Target, a flavodoxin family protein from Microbacteriaceae: MKALVVYESMFGNTRMIADDIAAGLRSGFETEVVRVGEAPSEVPEGTDLLVVGAPTHAMTMSLPRTRREAAREVEDPERGLQLEPLALGIGVREWIGALPPATGIYAAFDTRATAPRLLTGRAATRIAARLEQLGLIGCVRPESFRVTMENELLAGEAERAREWGVEVAGLAGARLRSGSRAR

Starting binder, a 66-residue minibinder: MSEKLKELFDLFHELNPDVKIYVKDGKLRVEYPDEGYVQKSPVPITEDQIDIFIDFLKRLKKHGHF

The predicted pose of the binder on its target:
Amino acid sequence: MKALVVYESMFGNTRMIADDIAAGLRSGFETEVVRVGEAPSEVPEGTDLLVVGAPTHAMTMSLPRTRREAAREVEDPERGLQLEPLALGIGVREWIGALPPATGIYAAFDTRATAPRLLTGRAATRIAARLEQLGLIGCVRPESFRVTMENELLAGEAERAREWGVEVAGLAGARLRSGSRAR
Amino acid sequence: MSEKLKELFDLFHELNPDVKIYVKDGKLRVEYPDEGYVQKSPVPITEDQIDIFIDFLKRLKKHGHF
Repeated sequence: MKALVVYESMFGNTRMIADDIAAGLRSGFETEVVRVGEAPSEVPEGTDLLVVGAPTHAMTMSLPRTRREAAREVEDPERGLQLEPLALGIGVREWIGALPPATGIYAAFDTRATAPRLLTGRAATRIAARLEQLGLIGCVRPESFRVTMENELLAGEAERAREWGVEVAGLAGARLRSGSRAR
Repeated sequence: MSEKLKELFDLFHELNPDVKIYVKDGKLRVEYPDEGYVQKSPVPITEDQIDIFIDFLKRLKKHGHF
């Protein structure tokens, strides 16, 4: 069984979470991890599980403008931020928007700061909605991994990401085996 | 009330200028035209909640999660 993890990352947090999820996915899937700027223009044939993740910008997926505004943070030497490769290129929103309809199983995740109760939107919910519009079927609720306002993963999130990857592998694997038997 | 709401809306538009943000039936609503999606606050709007959200957006702007 094959999994593809596609991620968008500005400052590395979402990449680190994607790598930890992939480590967990490898308990049941041959797993490749790719940044969104290098992702294929369609879901490759033979992909059994698509996992998509992105940082949350203003309670949703990023836009070209919000990526450019975020990138300006590297201009402050006191912040110590470095842009990920291709951070100013396309994001998950544009990539999914260009995908043809597809079949298979997906999971979605995001990184985000802890939001106040007044508005709790996050990128993974929007990713999931778009992937379902393409014809993919979710195996788990969209998940968030928290970062601090200083652009660091909250303690325990790396371990939780690996555990989530194992859970996704189990749930997706069970669905794929049941689907084969039901035929 | 209205001054704090205007500050909230202005900050949100700085982060995402393409949304429509407003209050209806006592709840904050955000429309995302490119997504065909309307997000609705899970709780009624209060001045304390507005203050907390303003502070959150200011911090979010500083920390590059856009």

The site consists mainly of target loops, with nonpolar side chains at M59, P116, L118, L119 and M149 and arginines on the neighboring helices. In the starting model, F53 and F56 of the binder's second helix lie against this nonpolar surface, joined by F12 from its first helix and L28 and V30 from its second strand. Binder E35 forms salt bridges with target R93 and R126, and the binder's C-terminal residues reach target H57, R79 and N151. All structures and binding changes here are computed rather than measured, the changes reflecting how a structure prediction model rates each variant's interface.

The first mutant, P17F, leaves predicted affinity about the same. In this binder loop, proline rests on target R65, whereas phenylalanine rests on target A58. Binder Y32 gains a hydrogen bond to the backbone of target M59, while binder F56 loses its contact with that residue. The gains and losses may cancel, and the starting design is retained.

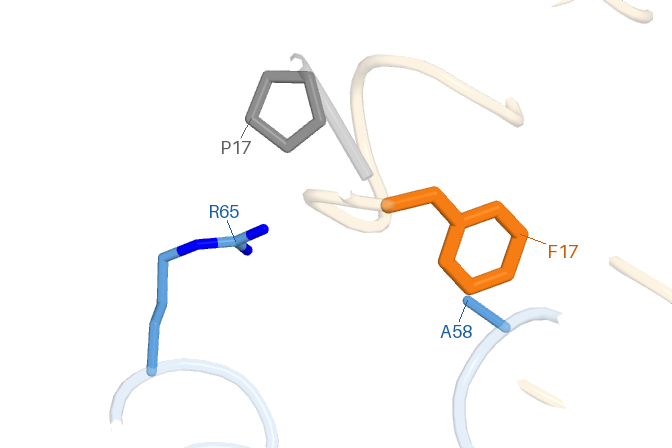
P17F near target A58 and R65, with the old binder laid onto the new pose, the old side chain in gray, the new one in orange and target residues in blue. The close-ups each come from a single predicted structure, whose polar contacts are dashed; the text goes by what most predictions agree on, which may be fewer bonds.

V43E/Q49W/F53V ranks worse than the starting design. Binder F53 had covered target M59, P116, L118 and L119, with Q49 against L118 and V43 at the fringe of the interface. Valine offers much less surface than phenylalanine, and the other edits add charge and bulk near target L118. Any of these could be responsible, since the mutant cannot be placed reliably on the target.

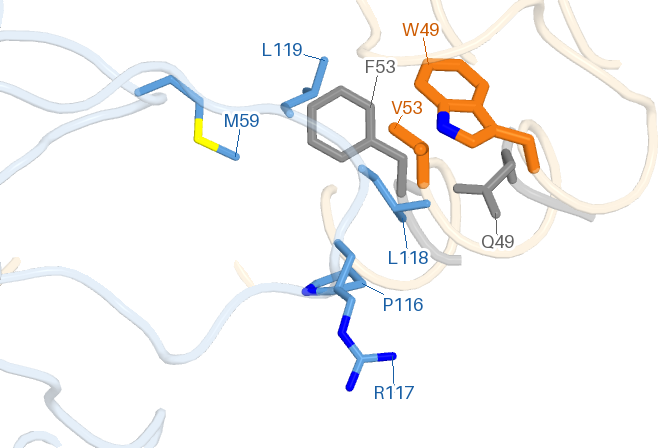
F53V and Q49W with target M59, P116, R117, L118 and L119.

For L15M/P17V/E35R, predicted affinity is lower, and the binding mode is uncertain. Binder L15 had only grazed the target, and P17 lay against target R65. E35R puts a positive charge where the binder's third strand had paired with target R93 and R126. Repulsion is a plausible cause, though it is not separated from the other edits.

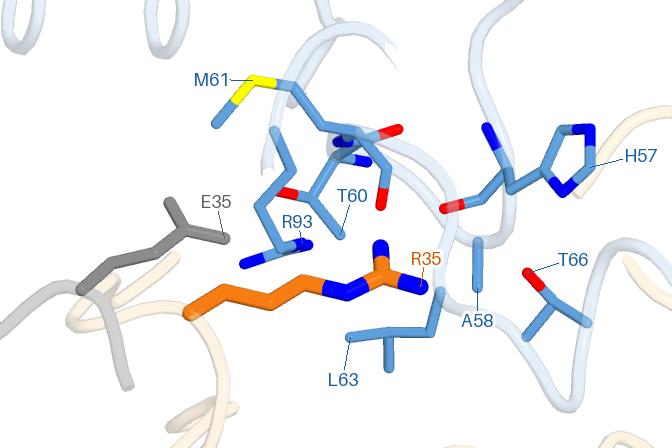
E35R near target T60 and R93, with the mutant laid onto the earlier design's pose.

Q49E/F53L/F56M is predicted to weaken binding. It removes both aromatic rings from the face of the second helix that covered target M59 and P116, and puts a charge beside target L118. Leucine and methionine remain hydrophobic but may fill this space less well. No dependable model of the complex is available to check this.

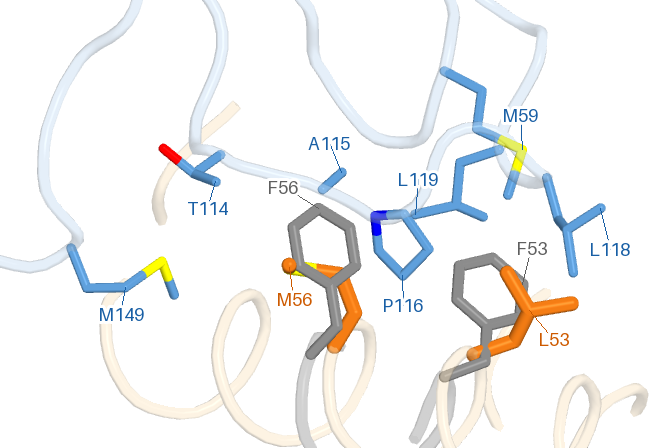
F56M and F53L with target M59, A115, P116, L118, L119 and M149.

Q39N is superior to the starting design by the score and becomes the best design so far. The binder loop residue keeps its amide but is one methylene shorter, and its contact moves from target L119 to L118 as the pose shifts. Binder N16 now hydrogen-bonds to the backbone of target A58, and binder Y32 to that of target L118 and G121. Binder E35 gives up its hydrogen bond to target T60 and its salt bridge with R93. The benefit probably comes from this reseating against the target's loop backbone more than from the asparagine's own contact.

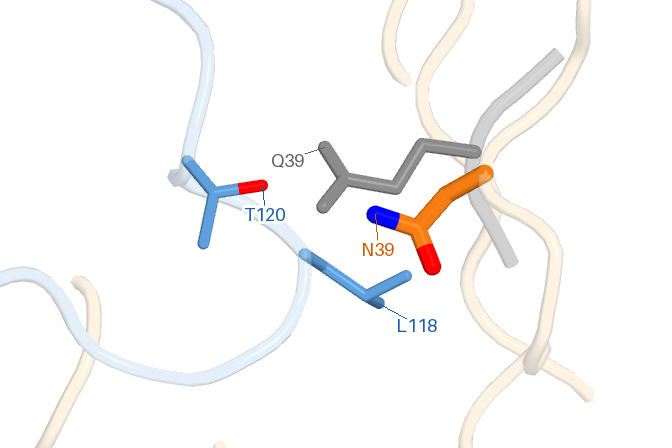
Q39N with target L118 and T120, with the old binder laid onto the new pose.

V30T/V43A/R59K, made on the Q39N design, has a negative predicted effect. Both binder valines had been in contact with target L118, while binder R59 made only marginal contact with target M149. Making one valine polar and shortening the other may leave L118 less well covered, but the pose is unresolved and no single edit can be blamed.

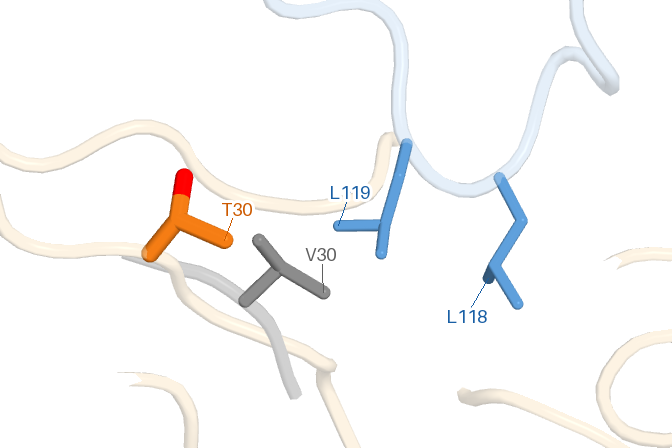
V30T with target L118 and L119.

With P33E, predicted affinity is much lower than for the best design so far. This binder loop proline had hydrogen-bonded to target R126 through its backbone. Glutamate might seem well suited to a neighboring arginine, yet the mutant has no well-defined position on the target.

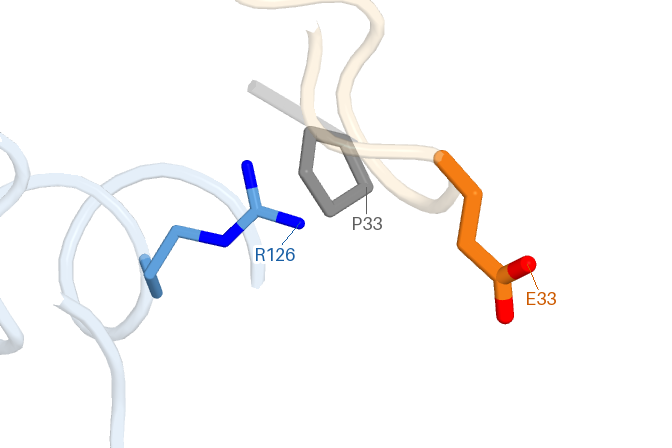
P33E with target R126.

P33I likewise ranks far worse, again without a trustworthy pose. A charged and a hydrophobic replacement thus fare alike. This suggests that the proline ring, which restricts backbone rotation, holds the binder loop in a shape that suits target R126.

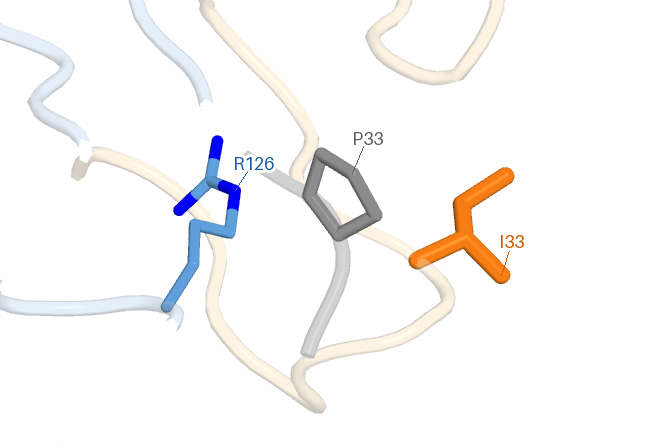
P33I with target R126, with the mutant laid onto the earlier design's pose.

E14D/L15Y/F66W is predicted to weaken binding greatly. In the best design so far, binder E14 skims target R65, and the backbone of binder L15 hydrogen-bonds to it. The terminal F66 lies against target R112, A113 and V147 and makes a main-chain hydrogen bond with target M10. Tryptophan may be too large there, although the first-helix edits could also matter and the new contacts cannot be assigned.

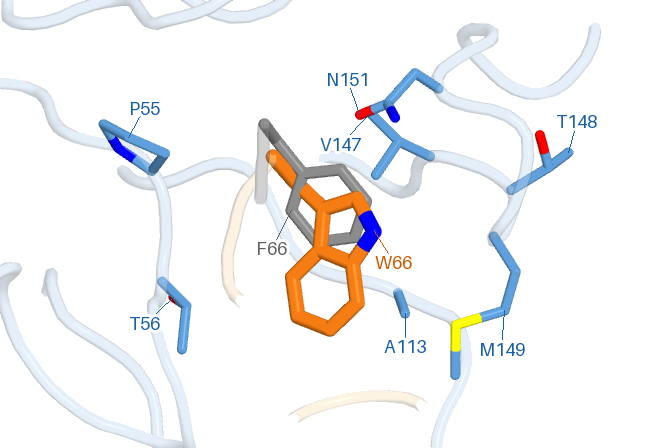
F66W with target P55, T56, A113, V147 and M149.

P42Y is inferior by the score, and its placement on the target is unclear. Binder P42 has no consistent target contact in the Q39N design, so lost contacts do not explain the result. A change in the shape of the binder loop is one possibility.

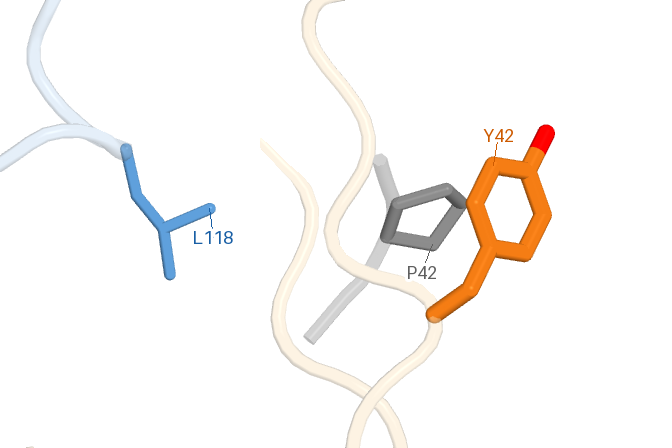
P42Y with target L118.

The predicted effect of F66M is strongly negative, and no reliable pose emerges. This single edit replaces the ring that sat against target R112, A113 and V147 with a flexible, narrower side chain. Hydrophobicity alone appears insufficient here, and the size and flat shape of phenylalanine probably matter.

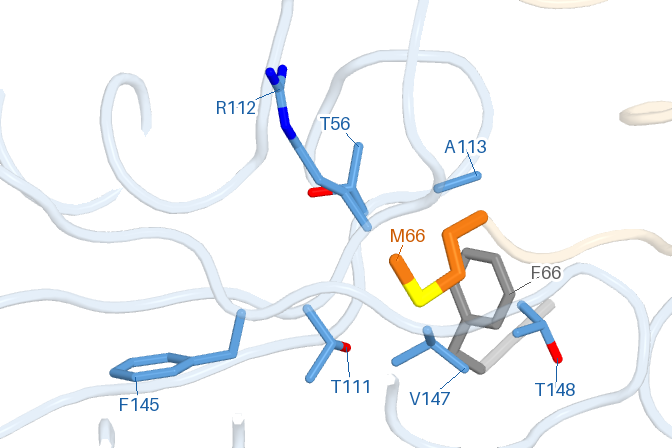
F66M with target R112, A113 and V147, with the mutant laid onto the earlier design's pose.

S41E/F53N/F56Y raises predicted affinity and is carried forward together with Q39N. Binder S41 had hardly reached target R117, whereas E41 forms a salt bridge with it. Binder N53 no longer touches R117 but retains the contacts of phenylalanine with target P116, L118 and L119, so a ring is not essential there in this background. Binder Y56 preserves the aromatic packing on target A115, P116, L119 and M149. Elsewhere, binder Y37 gains a hydrogen bond to target T120 and E35 one to the backbone of target R126, while Y32 loses its bond to the backbone of target L118. Added polar contacts around a preserved nonpolar center may explain the gain, but the edits are not tested separately.

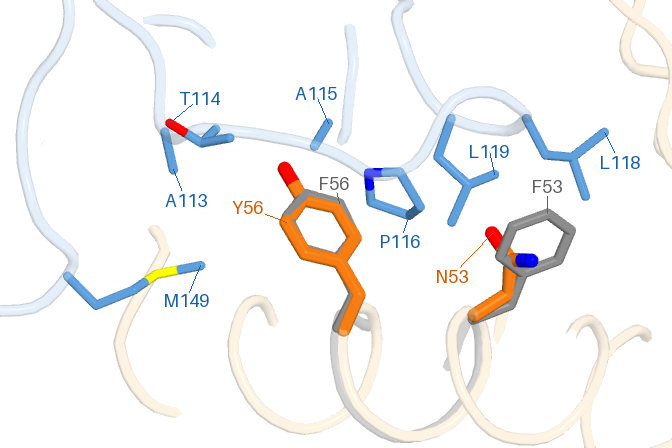
F56Y and F53N with target A115, P116, L118, L119 and M149.

D18E/V19M/V30T ranks far better than that design and replaces it as the best design so far. Neither binder D18 nor V19 had made a lasting target contact, and their longer replacements both do. E18 hydrogen-bonds to target T60 and forms salt bridges with target R93 and R126, while M19 lies against target M59. Binder T30 keeps the contact of valine with target L118 and adds a hydrogen bond to its backbone. Binder Y32 exchanges its hydrogen bond to the backbone of target G121 for one to that of M59, and binder D34 loses a salt bridge with target R130.

Extra reach with matching chemistry is a likely explanation, although the credit belongs to the set. V30T was also part of an earlier mutant that ranked worse, so its own contribution remains unknown.

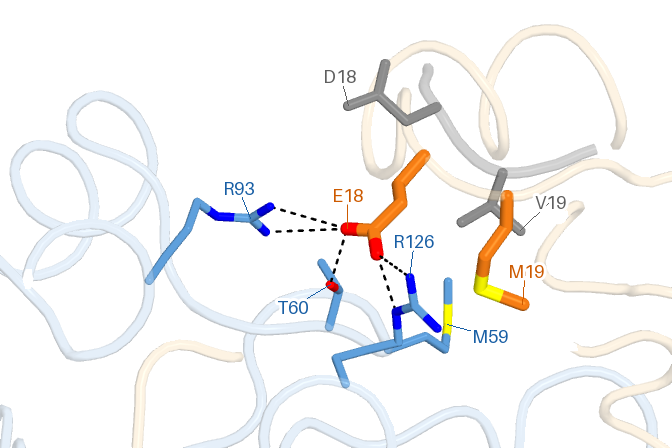
D18E and V19M with target M59, T60, R93 and R126.

S2E makes no appreciable difference to predicted affinity and is not kept. The position lies at the start of the binder's first helix, where neither serine nor glutamate has a persistent contact with the target.

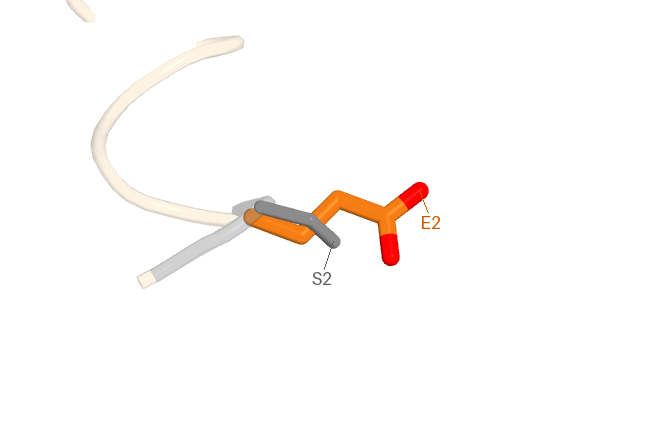
S2E, with no target residue close enough to be drawn.

For E35S/N53M/F66L, predicted affinity is much lower than for the best design so far. Binder S35 makes a hydrogen bond to target R126 in place of the salt bridge, and binder M53 keeps contact with target L118 and L119 but not P116. Binder L66 only brushes target H57, whereas F66 had lain against target R112, A113, V147 and M149. Binder H63 and H65 also lose packing contacts, suggesting that the C-terminal segment loosens. This agrees with the F66M result, though the other edits may contribute.

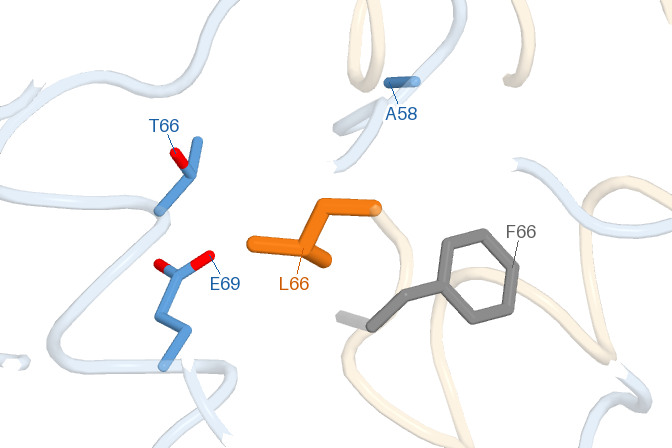
F66L with target A58, T66 and E69, with the old binder laid onto the new pose.

The best design overall carries D18E/V19M/V30T/Q39N/S41E/F53N/F56Y. It ranks far better than the starting design, and its interface is predicted with confidence, although the salt bridge from binder E41 is no longer among its contacts.

Final binder: MSEKLKELFDLFHELNPEMKIYVKDGKLRTEYPDEGYVNKEPVPITEDQIDINIDYLKRLKKHGHF

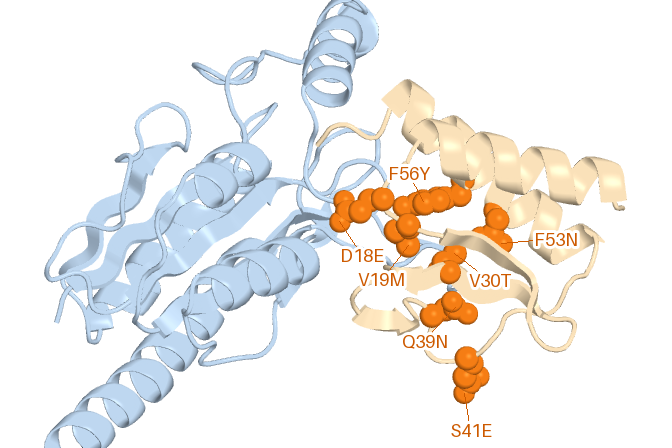
The whole final complex, with the target in pale blue, the binder in pale orange and the side chains that differ from the start as orange spheres.

The predictions favor a binder that covers target M59, P116, L118, L119 and M149 with mostly nonpolar side chains. In the final model these include binder F12, M19, L28, V43, I52, L57 and L60, with an aromatic ring at 56, while asparagine is accommodated at 53. They favor acidic residues facing target R93 and R126, supplied by binder E18 and, for R126, also D34 and E35. Binder N16, T30 and Y32 provide hydrogen bonds to the target's loop backbone, and asparagine is preferred to glutamine at binder position 39. At the C-terminus, binder H63 meets target R79, H65 meets target E69 and E73, and F66 packs beside target R112, A113 and V147.

The clearest changes to avoid are replacing binder P33 or F66, followed by tyrosine at position 42. On weaker evidence from combined edits, the predictions also disfavor removing the negative charge at binder position 35 or losing both aromatic rings at 53 and 56.